# Nanobody mutations at the RsfS interface

The target was the ribosomal silencing factor RsfS from *Desulfomonile tiedjei*.

Target sequence: MAPEKTSKEKAEVFLRSALFKKAVDPVLIRLEKLTSLTDYFLIVSAGSGKQVKAIAEAIMQEAHDLGIPRLSAEGVQQGSWALLDYGDVIVHVFQKAVREFYDLEGLWAEAPREEFSRDLKEEIEAGANSPEEEDDWD

Starting nanobody, numbered sequentially along the chain: QVQLVETGGGLVQPGGSLKLSCAASGSLSGLLAMGWYRQAPGKQRELVATMRSDGLIYSEDSVKGRFTISRDNAKNTVYLQMNSLKPEDTAVYYCNAALNRPKVEFYWGQGTQVTVSS

Co-folded model of the target and the binder:
Amino acid sequence: MAPEKTSKEKAEVFLRSALFKKAVDPVLIRLEKLTSLTDYFLIVSAGSGKQVKAIAEAIMQEAHDLGIPRLSAEGVQQGSWALLDYGDVIVHVFQKAVREFYDLEGLWAEAPREEFSRDLKEEIEAGANSPEEEDDWD
Amino acid sequence: QVQLVETGGGLVQPGGSLKLSCAASGSLSGLLAMGWYRQAPGKQRELVATMRSDGLIYSEDSVKGRFTISRDNAKNTVYLQMNSLKPEDTAVYYCNAALNRPKVEFYWGQGTQVTVSS
Repeated sequence: MAPEKTSKEKAEVFLRSALFKKAVDPVLIRLEKLTSLTDYFLIVSAGSGKQVKAIAEAIMQEAHDLGIPRLSAEGVQQGSWALLDYGDVIVHVFQKAVREFYDLEGLWAEAPREEFSRDLKEEIEAGANSPEEEDDWD
Repeated sequence: QVQLVETGGGLVQPGGSLKLSCAASGSLSGLLAMGWYRQAPGKQRELVATMRSDGLIYSEDSVKGRFTISRDNAKNTVYLQMNSLKPEDTAVYYCNAALNRPKVEFYWGQGTQVTVSS
């Protein structure tokens, strides 16, 4: 049997899909020792509601293609805050201002932030140095 | 679990005012925020204004200075005072509550129609 992906590996798969759609400011919060709710929050930002939807849909398509089951999806069509629950990983895709307002990161300030793998860190940094694209995703 | 009931919508002339109410029933344990979204025909639902459980307020730029969100904690009710209404404000207005228990859950009302026309 092929080995199953770890929770961190799932989160990094999801992040790669999000980065393909130009998500920014990823944070991975490790919750496994703090709650039975989930092992990780993956949090990313988008510049618009259309981009939130595009990022969320890209993540859902990749998870489907890899056979990673989803427990729920909320907020995708509204585009302010999409929440994708994969059990051991919960993905939060926010518009930038909405992320600051809800401040889930502050709610979990005591939780450790997990480092991404080296290759993914380089990908994140390369995206951060590029000019931000205008919101015209469809 | 949580039920949200909006009232206060209606037909109003440009420049007019309306006050929307959203009464919540059920447990609000874990409340992150309550507020208002709107959806015009053929458009995506968009955030209008919301109040975090500690009282911090977010409002869309297009409504700042015209719409005021407030909350009566004793009644578990959030209000949207809408002044200087424009035809562009015509939409169904939805109450939303976001709760963290043990994961984030969204609750929505049925919506109330606001129509601004001369």

All structures and changes in binding described here were predicted by computation, not measured.

## CDR2 and the neighboring loops

The first mutant had asparagine in place of Arg52, a CDR2 residue that lay against the target's Phe101 and hydrogen-bonded to its backbone. It came out behind the starting design in the prediction. No reliable pose emerged, so it is only an inference that asparagine was too short to do the same job.

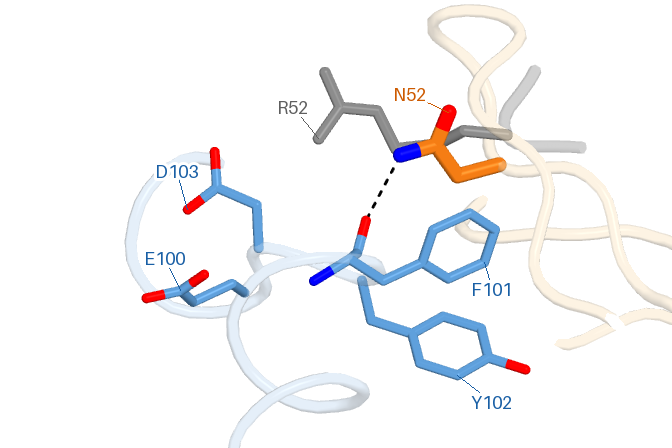
Asparagine in place of Arg52 near target Phe101 and Tyr102, with the old side chain gray, the new one orange and target residues blue. The close-ups each come from a single predicted structure, whose polar contacts are dashed; the text counts only contacts that most of the models share.

The next combined isoleucine in place of Arg52 with two CDR3 mutations, methionine in place of Lys103 and isoleucine in place of Phe106. Lys103 had formed a salt bridge with target Asp85, and Phe106 had rested on target Glu74, Gly75 and Trp81. The modelled interaction got weaker, and the pose was again uncertain. Losing two positive charges and an aromatic ring together left no way to apportion the cost.

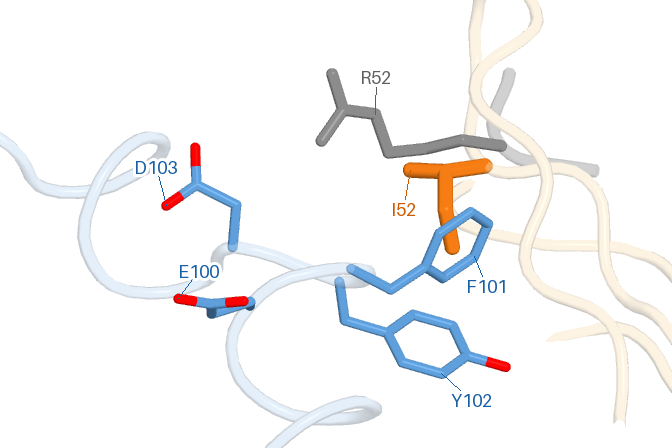
Isoleucine in place of Arg52 near target Phe101 and Tyr102, with the mutant laid onto the earlier design's pose.

Another mutant had isoleucine in place of Leu32, which touched target Trp81 from CDR1, and arginine in place of Lys103, the partner of target Asp85. It came out far ahead in the prediction and became the incumbent, the design on which further mutations were built. Ile32 settled against target Tyr102 and Leu107. Arg103 kept the salt bridge, contacted target Ile90 and hydrogen-bonded to the backbone of target Leu37 and Gly87. Its guanidinium group can serve several acceptors at once, which may have helped, though the two mutations were not separated here.

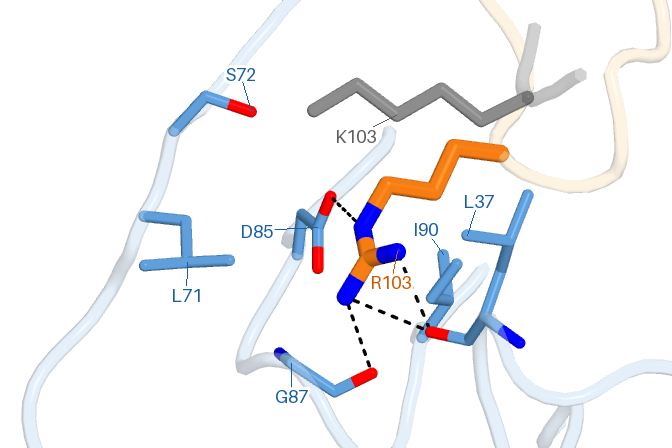
Arginine in place of Lys103, with target Leu37, Asp85, Gly87 and Ile90.

## CDR3 and the target's strands

Leucine in place of Phe106 removed the ring that lay across target Glu74, Gly75 and Trp81. This was computed to be unfavorable. Leucine reached only Trp81, suggesting that it covered this surface less fully.

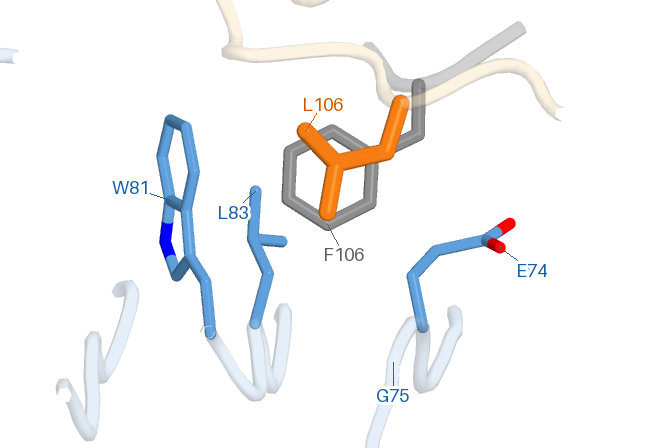
Leucine in place of Phe106, with target Glu74, Gly75, Trp81 and Leu83.

Glutamine in place of Ile57, which only grazed target Phe101 from CDR2, was paired with glycine in place of Arg103, the residue linking target Asp85, Leu37 and Gly87. The modelled interaction got much weaker. No dependable pose was found. Glycine has no side chain to make those links, so it was the likelier cause, but the glutamine could not be excluded.

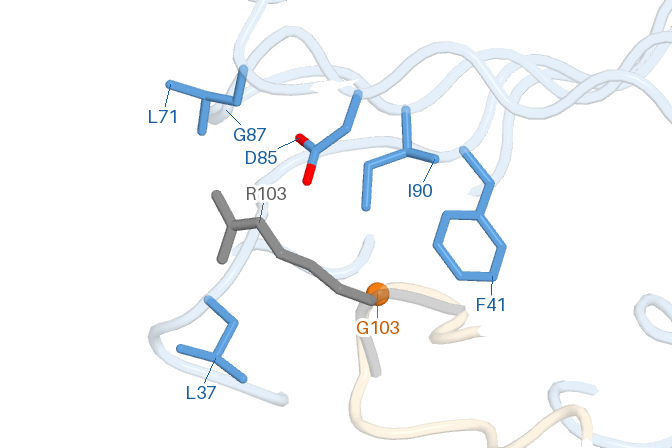
Glycine in place of Arg103, with target Leu37, Asp85, Gly87 and Ile90.

Valine in place of Pro102 changed a CDR3 residue that sat against target Thr35, Leu37 and Trp108. The mutation was predicted to strengthen binding and was carried forward. Valine kept Leu37 and Trp108, while the binder's adjacent Arg101 gained contact with target Leu107, a hydrogen bond to its backbone, and a bond from its own backbone to target Trp108. Removing proline's ring constraint may have let the loop settle into this arrangement.

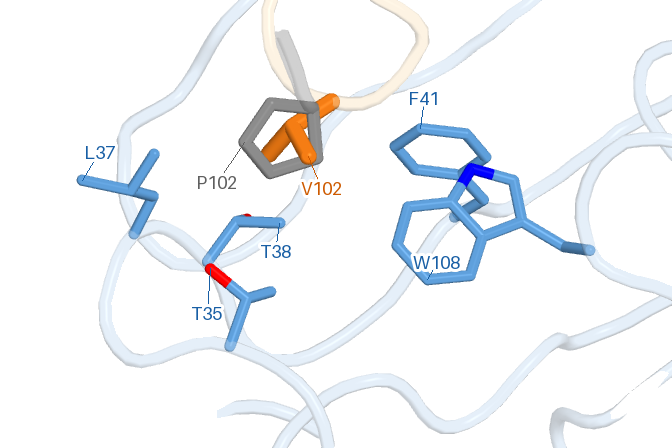
Valine in place of Pro102, with target Thr35, Leu37 and Trp108.

## CDR2 and CDR3 together

One mutant brought together tyrosine in place of Thr50, glycine in place of Leu56 and leucine in place of Phe106. The two CDR2 residues had touched target Phe101, and Phe106 had touched target Trp81. It fell far behind the incumbent in the prediction. Tyr50 met target Tyr102 instead, Gly56 made no lasting contact, and Leu106 stayed on Trp81. The binder's Ile32, Arg52 and Arg101 also lost packing. Rearrangement around Phe101 may have added to the cost already seen for Leu106.

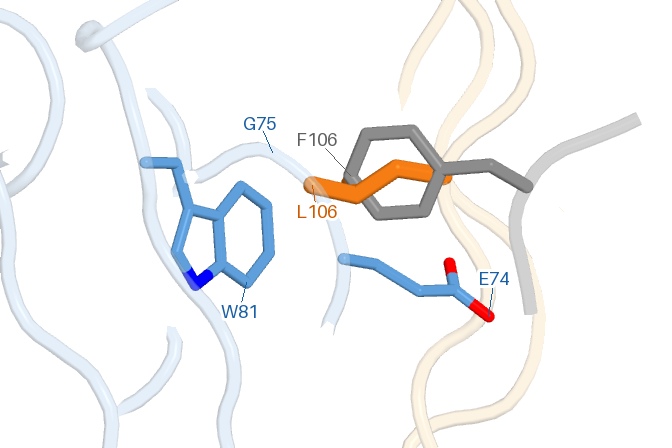
Leucine in place of Phe106, with target Glu74, Gly75 and Trp81.

Aspartate in place of Leu56 came with serine in place of Val102, altering residues that leaned on target Phe101 and on target Leu37 and Trp108, respectively. The pair was computed to be strongly unfavorable. Asp56 merely brushed Phe101, Ser102 hardly reached Leu37, and the binder's Arg101 let go of target Leu107 and Trp108. Both mutations set polar groups against hydrophobic surface, so either could have been responsible.

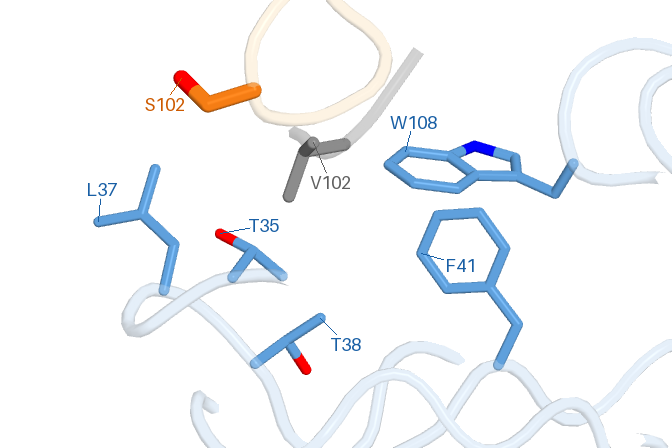
Serine in place of Val102, with target Thr35, Leu37 and Trp108.

## The CDR3 tip and its flanks

Proline in place of Val102 and lysine in place of Arg103 restored the starting residues at the positions facing target Leu37, Trp108 and Asp85. The prediction put this mutant behind the incumbent. Lysine retained the salt bridge and the hydrogen bond to Leu37, but not the bond to target Gly87. Proline regained target Thr35, yet the binder's Arg101 lost its hold on target Leu107 and Trp108, consistent with the earlier advantage of valine.

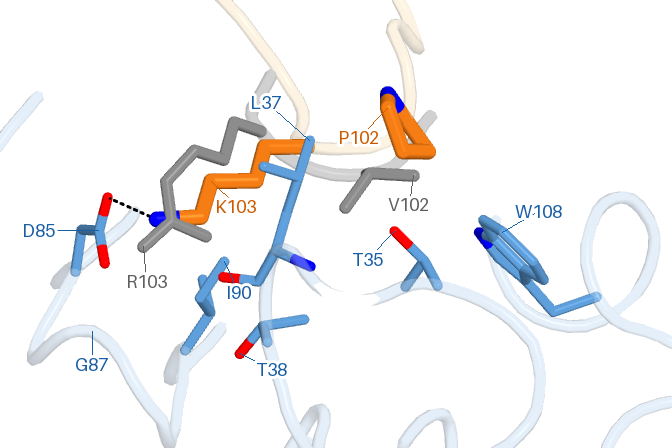
Proline in place of Val102 and lysine in place of Arg103, with target Leu37, Asp85, Gly87 and Trp108.

Tyrosine in place of Phe106 added a hydroxyl to the ring resting on target Trp81. It was predicted to weaken binding greatly. Tyrosine touched target Glu74 and Trp81 and hydrogen-bonded to the Trp81 backbone, while the binder's Arg101 stopped packing against target Leu107. These contacts did not explain so large a loss, and an added hydrogen bond was evidently no guarantee of improvement.

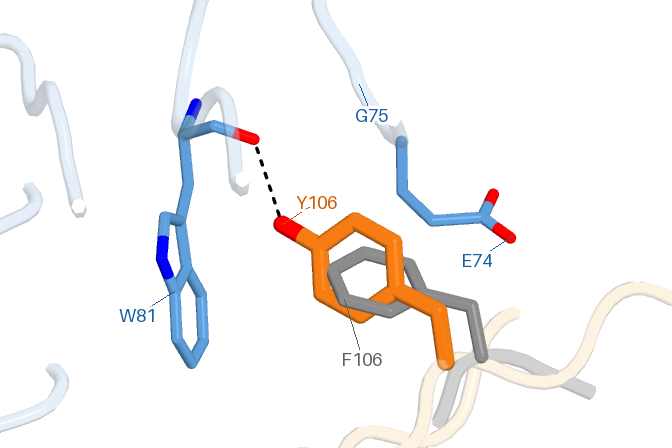
Tyrosine in place of Phe106, with target Glu74, Gly75 and Trp81.

With isoleucine in place of Arg103, a hydrocarbon side chain replaced the one bonded to target Asp85, Leu37 and Gly87. The modelled interaction became far weaker. Only the contact with target Ile90 survived, and the binder's Arg101 also came away from target Leu107 and Trp108. Hydrophobic contact apparently could not substitute for charge and hydrogen bonding here.

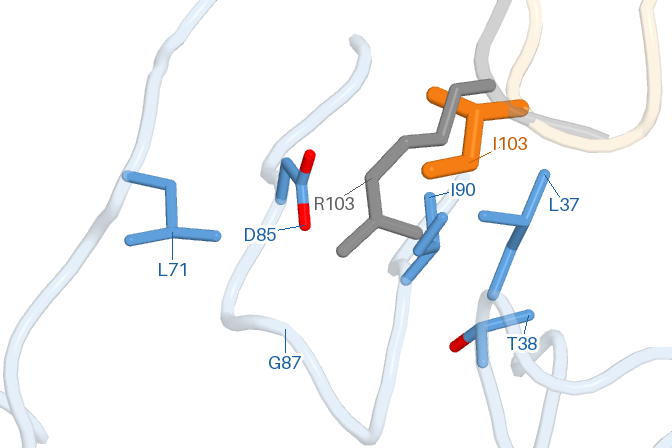
Isoleucine in place of Arg103, with target Leu37, Asp85, Gly87 and Ile90.

Phenylalanine in place of Val102 enlarged the side chain facing target Leu37 and Trp108. This mutant came out far behind in the prediction. The ring touched only Leu37, and the binder's Arg101 lost its links to target Leu107 and Trp108, as it had in the serine and proline mutants. The position seemed to need a compact hydrophobic residue that also let its neighbor reach the target.

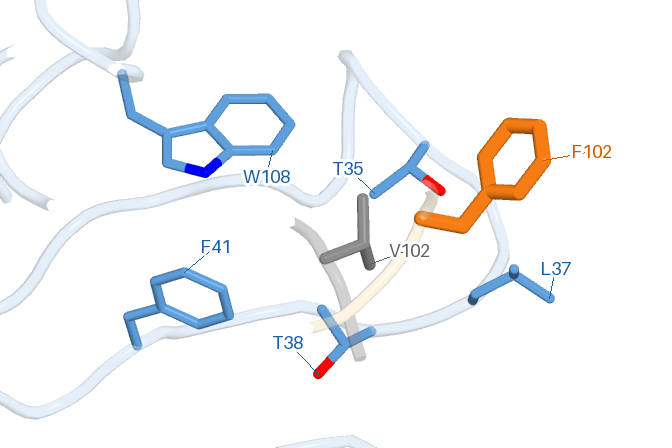
Phenylalanine in place of Val102, with target Leu37, Phe41 and Trp108.

Histidine in place of Arg103 offered a polar ring to the site around target Asp85, Leu37 and Gly87. The exchange was computed to be highly unfavorable. Like isoleucine, histidine kept only target Ile90, and the binder's Arg101 again lost its contacts with target Leu107 and Trp108. Being shorter than arginine and mostly uncharged at neutral pH, it probably lacked both the reach and the charge required.

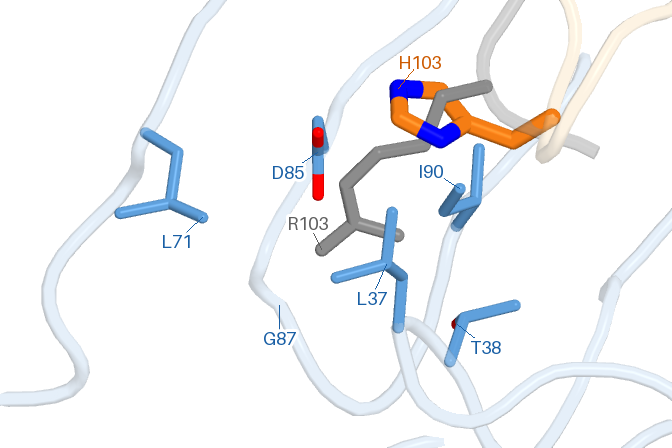
Histidine in place of Arg103, with target Leu37, Asp85, Gly87 and Ile90.

## Around the target's Trp81 and Leu107

Isoleucine in place of Val104 added one carbon to a CDR3 residue lying on target Trp81 and Leu83. The modelled interaction got stronger, and this mutant became the incumbent. Isoleucine kept both partners and extended to target Leu104. The binder's Phe106 gained target Leu83 and its Val102 gained target Thr35, although Arg103 lost target Ile90. Fuller packing of this hydrophobic patch was the likely benefit.

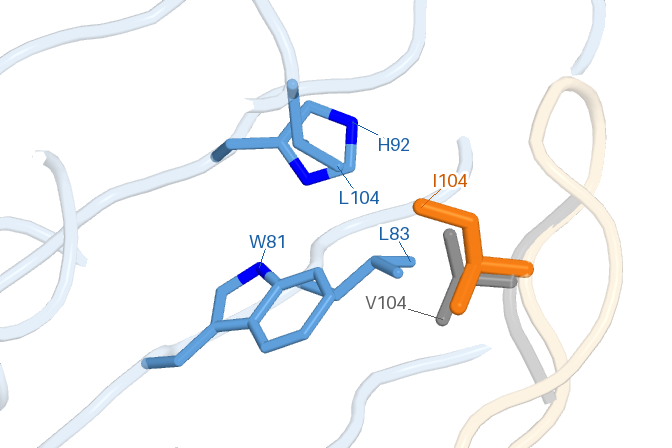
Isoleucine in place of Val104, with target Trp81, Leu83, His92 and Leu104.

Leucine in place of Phe106 was then tried in this background, where the ring touched target Glu74, Trp81 and Leu83. It was predicted to weaken binding. Leucine kept Trp81 and Leu83 but exchanged packing on Glu74 for a hydrogen bond through its own backbone, and the binder's Ile32 lost target Tyr102. With its neighbors unchanged, the position again seemed better filled by phenylalanine.

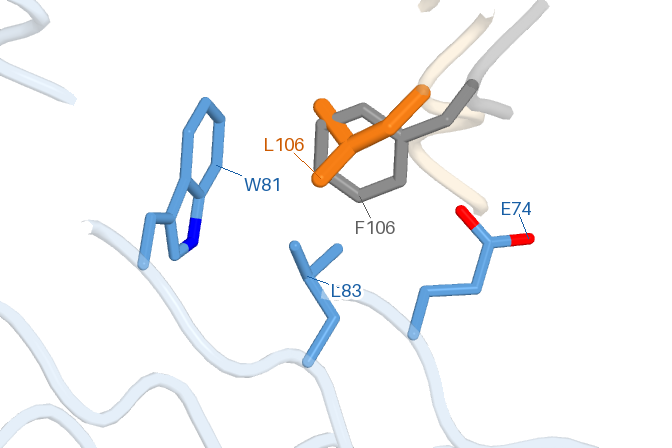
Leucine in place of Phe106, with target Glu74, Trp81 and Leu83.

A triple mutant had phenylalanine in place of Ile32, lysine in place of Ile57 and leucine in place of Tyr58. Ile32 had contacted target Tyr102 and Leu107, while Tyr58 lay on target Phe101 and Ile57 skimmed it. In the prediction it trailed the incumbent by a wide margin. Phe32 added target Trp81 and Leu104, Leu58 added target Val98, and Lys57 stayed peripheral. However, the binder's Arg101 lost its hydrogen bonds to target Leu107 and Trp108. The bulkier Phe32 may have displaced CDR3, though it was never tested alone.

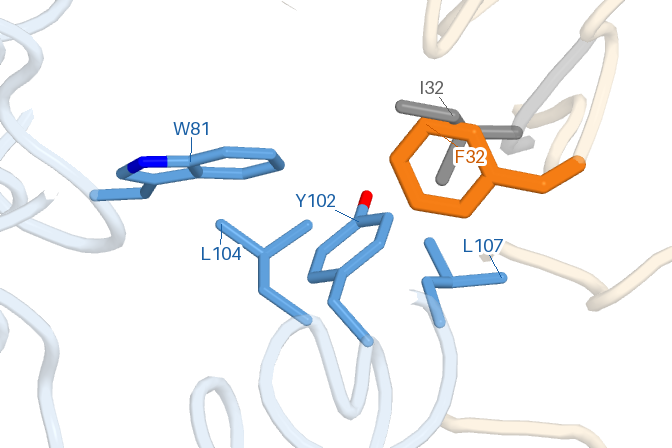
Phenylalanine in place of Ile32, with target Trp81, Tyr102, Leu104 and Leu107.

Isoleucine in place of Arg101 changed the CDR3 residue that packed against and hydrogen-bonded to target Leu107 and Trp108, and by now formed a salt bridge with target Glu110. This was computed to be unfavorable. Isoleucine preserved the packing and backbone bond with Trp108 but lost Leu107 and Glu110, suggesting that arginine's long, charged side chain contributed in its own right.

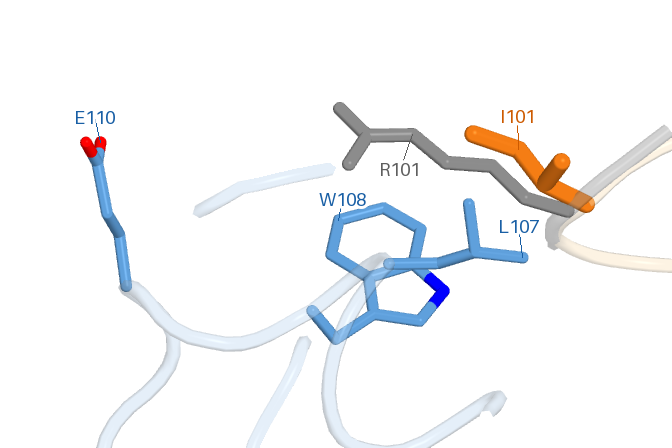
Isoleucine in place of Arg101, with target Leu107, Trp108 and Glu110.

Valine in place of Thr50 was combined with valine in place of Ile104 and leucine in place of Phe106. Thr50 had touched target Phe101. The other two had shared target Trp81 and Leu83, with Ile104 also reaching target Leu104 and Phe106 reaching target Glu74. The mutant came out ahead in the prediction and replaced the incumbent.

Val50 contacted both Phe101 and Tyr102 of the target. Val104 traded target Leu104 for His92, and Leu106 kept Trp81 and Leu83. In the binder's framework, Tyr37 gained packing and a hydrogen bond with target Tyr102, and Leu47 reached target Ala97, while the binder's Arg52 left Phe101 and its Ile32 left Tyr102. Val104 and Leu106 had each been the poorer choice in single comparisons, so a hydrophobic Val50 was a plausible source of the gain. It was not isolated, however, and the three may have worked only together.

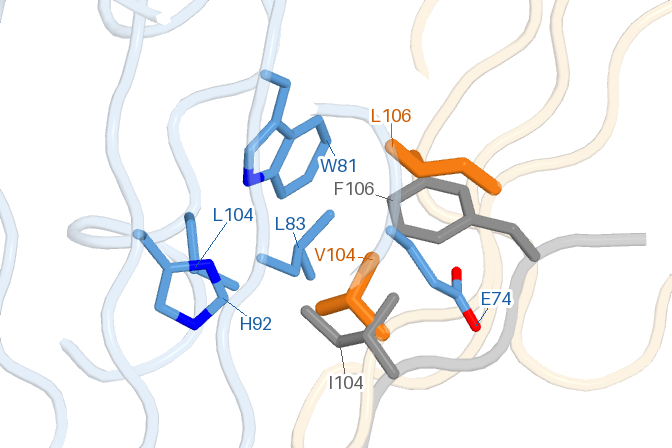
Valine in place of Ile104 and leucine in place of Phe106, with target Trp81, Leu83, His92 and Leu104.

## What the predictions favor on RsfS

That mutant was the best overall, far ahead of the start in the prediction and with a confidently modelled interface. It differed from the starting nanobody by carrying Ile32, Val50, Val102, Arg103 and Leu106.

Final sequence: QVQLVETGGGLVQPGGSLKLSCAASGSLSGLIAMGWYRQAPGKQRELVAVMRSDGLIYSEDSVKGRFTISRDNAKNTVYLQMNSLKPEDTAVYYCNAALNRVRVELYWGQGTQVTVSS

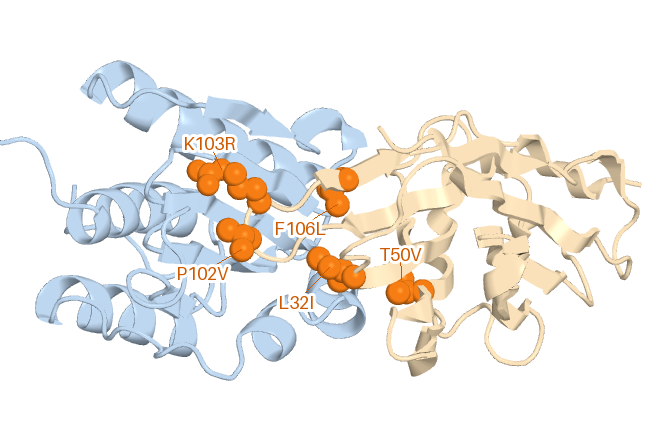
The final complex, with the target pale blue, the binder pale orange and side chains that differ from the start shown as orange spheres.

The predictions favored a long, positively charged residue at binder position 103, with arginine engaging target Asp85 and the backbone of Leu37 and Gly87. Beside it they favored valine at binder position 102, against target Leu37 and Trp108, and arginine at 101, reaching target Leu107 and Glu110. The hydrogen bonds made by that Arg101 disappeared in many of the weakest mutants.

Target Trp81 and Leu83 suited hydrophobic residues at binder positions 104 and 106. Isoleucine and phenylalanine led in single comparisons, while valine and leucine came out ahead only together with Val50. In the best design, target Phe101 and Tyr102 were covered by the binder's Ala33, Tyr37, Leu47, Val50 and Tyr58, while its Arg52 paired with target Asp103 and its Ile32 lay on target Leu107.

The predictions argued against isoleucine or histidine at binder position 103, proline or phenylalanine at 102, isoleucine at 101, tyrosine at 106 and asparagine at 52. On evidence from combined mutations only, they also discouraged glycine or aspartate at 56, tyrosine at 50 and phenylalanine at 32. Extra contacts were not favored when they came at the expense of the hydrogen bonds at the CDR3 tip.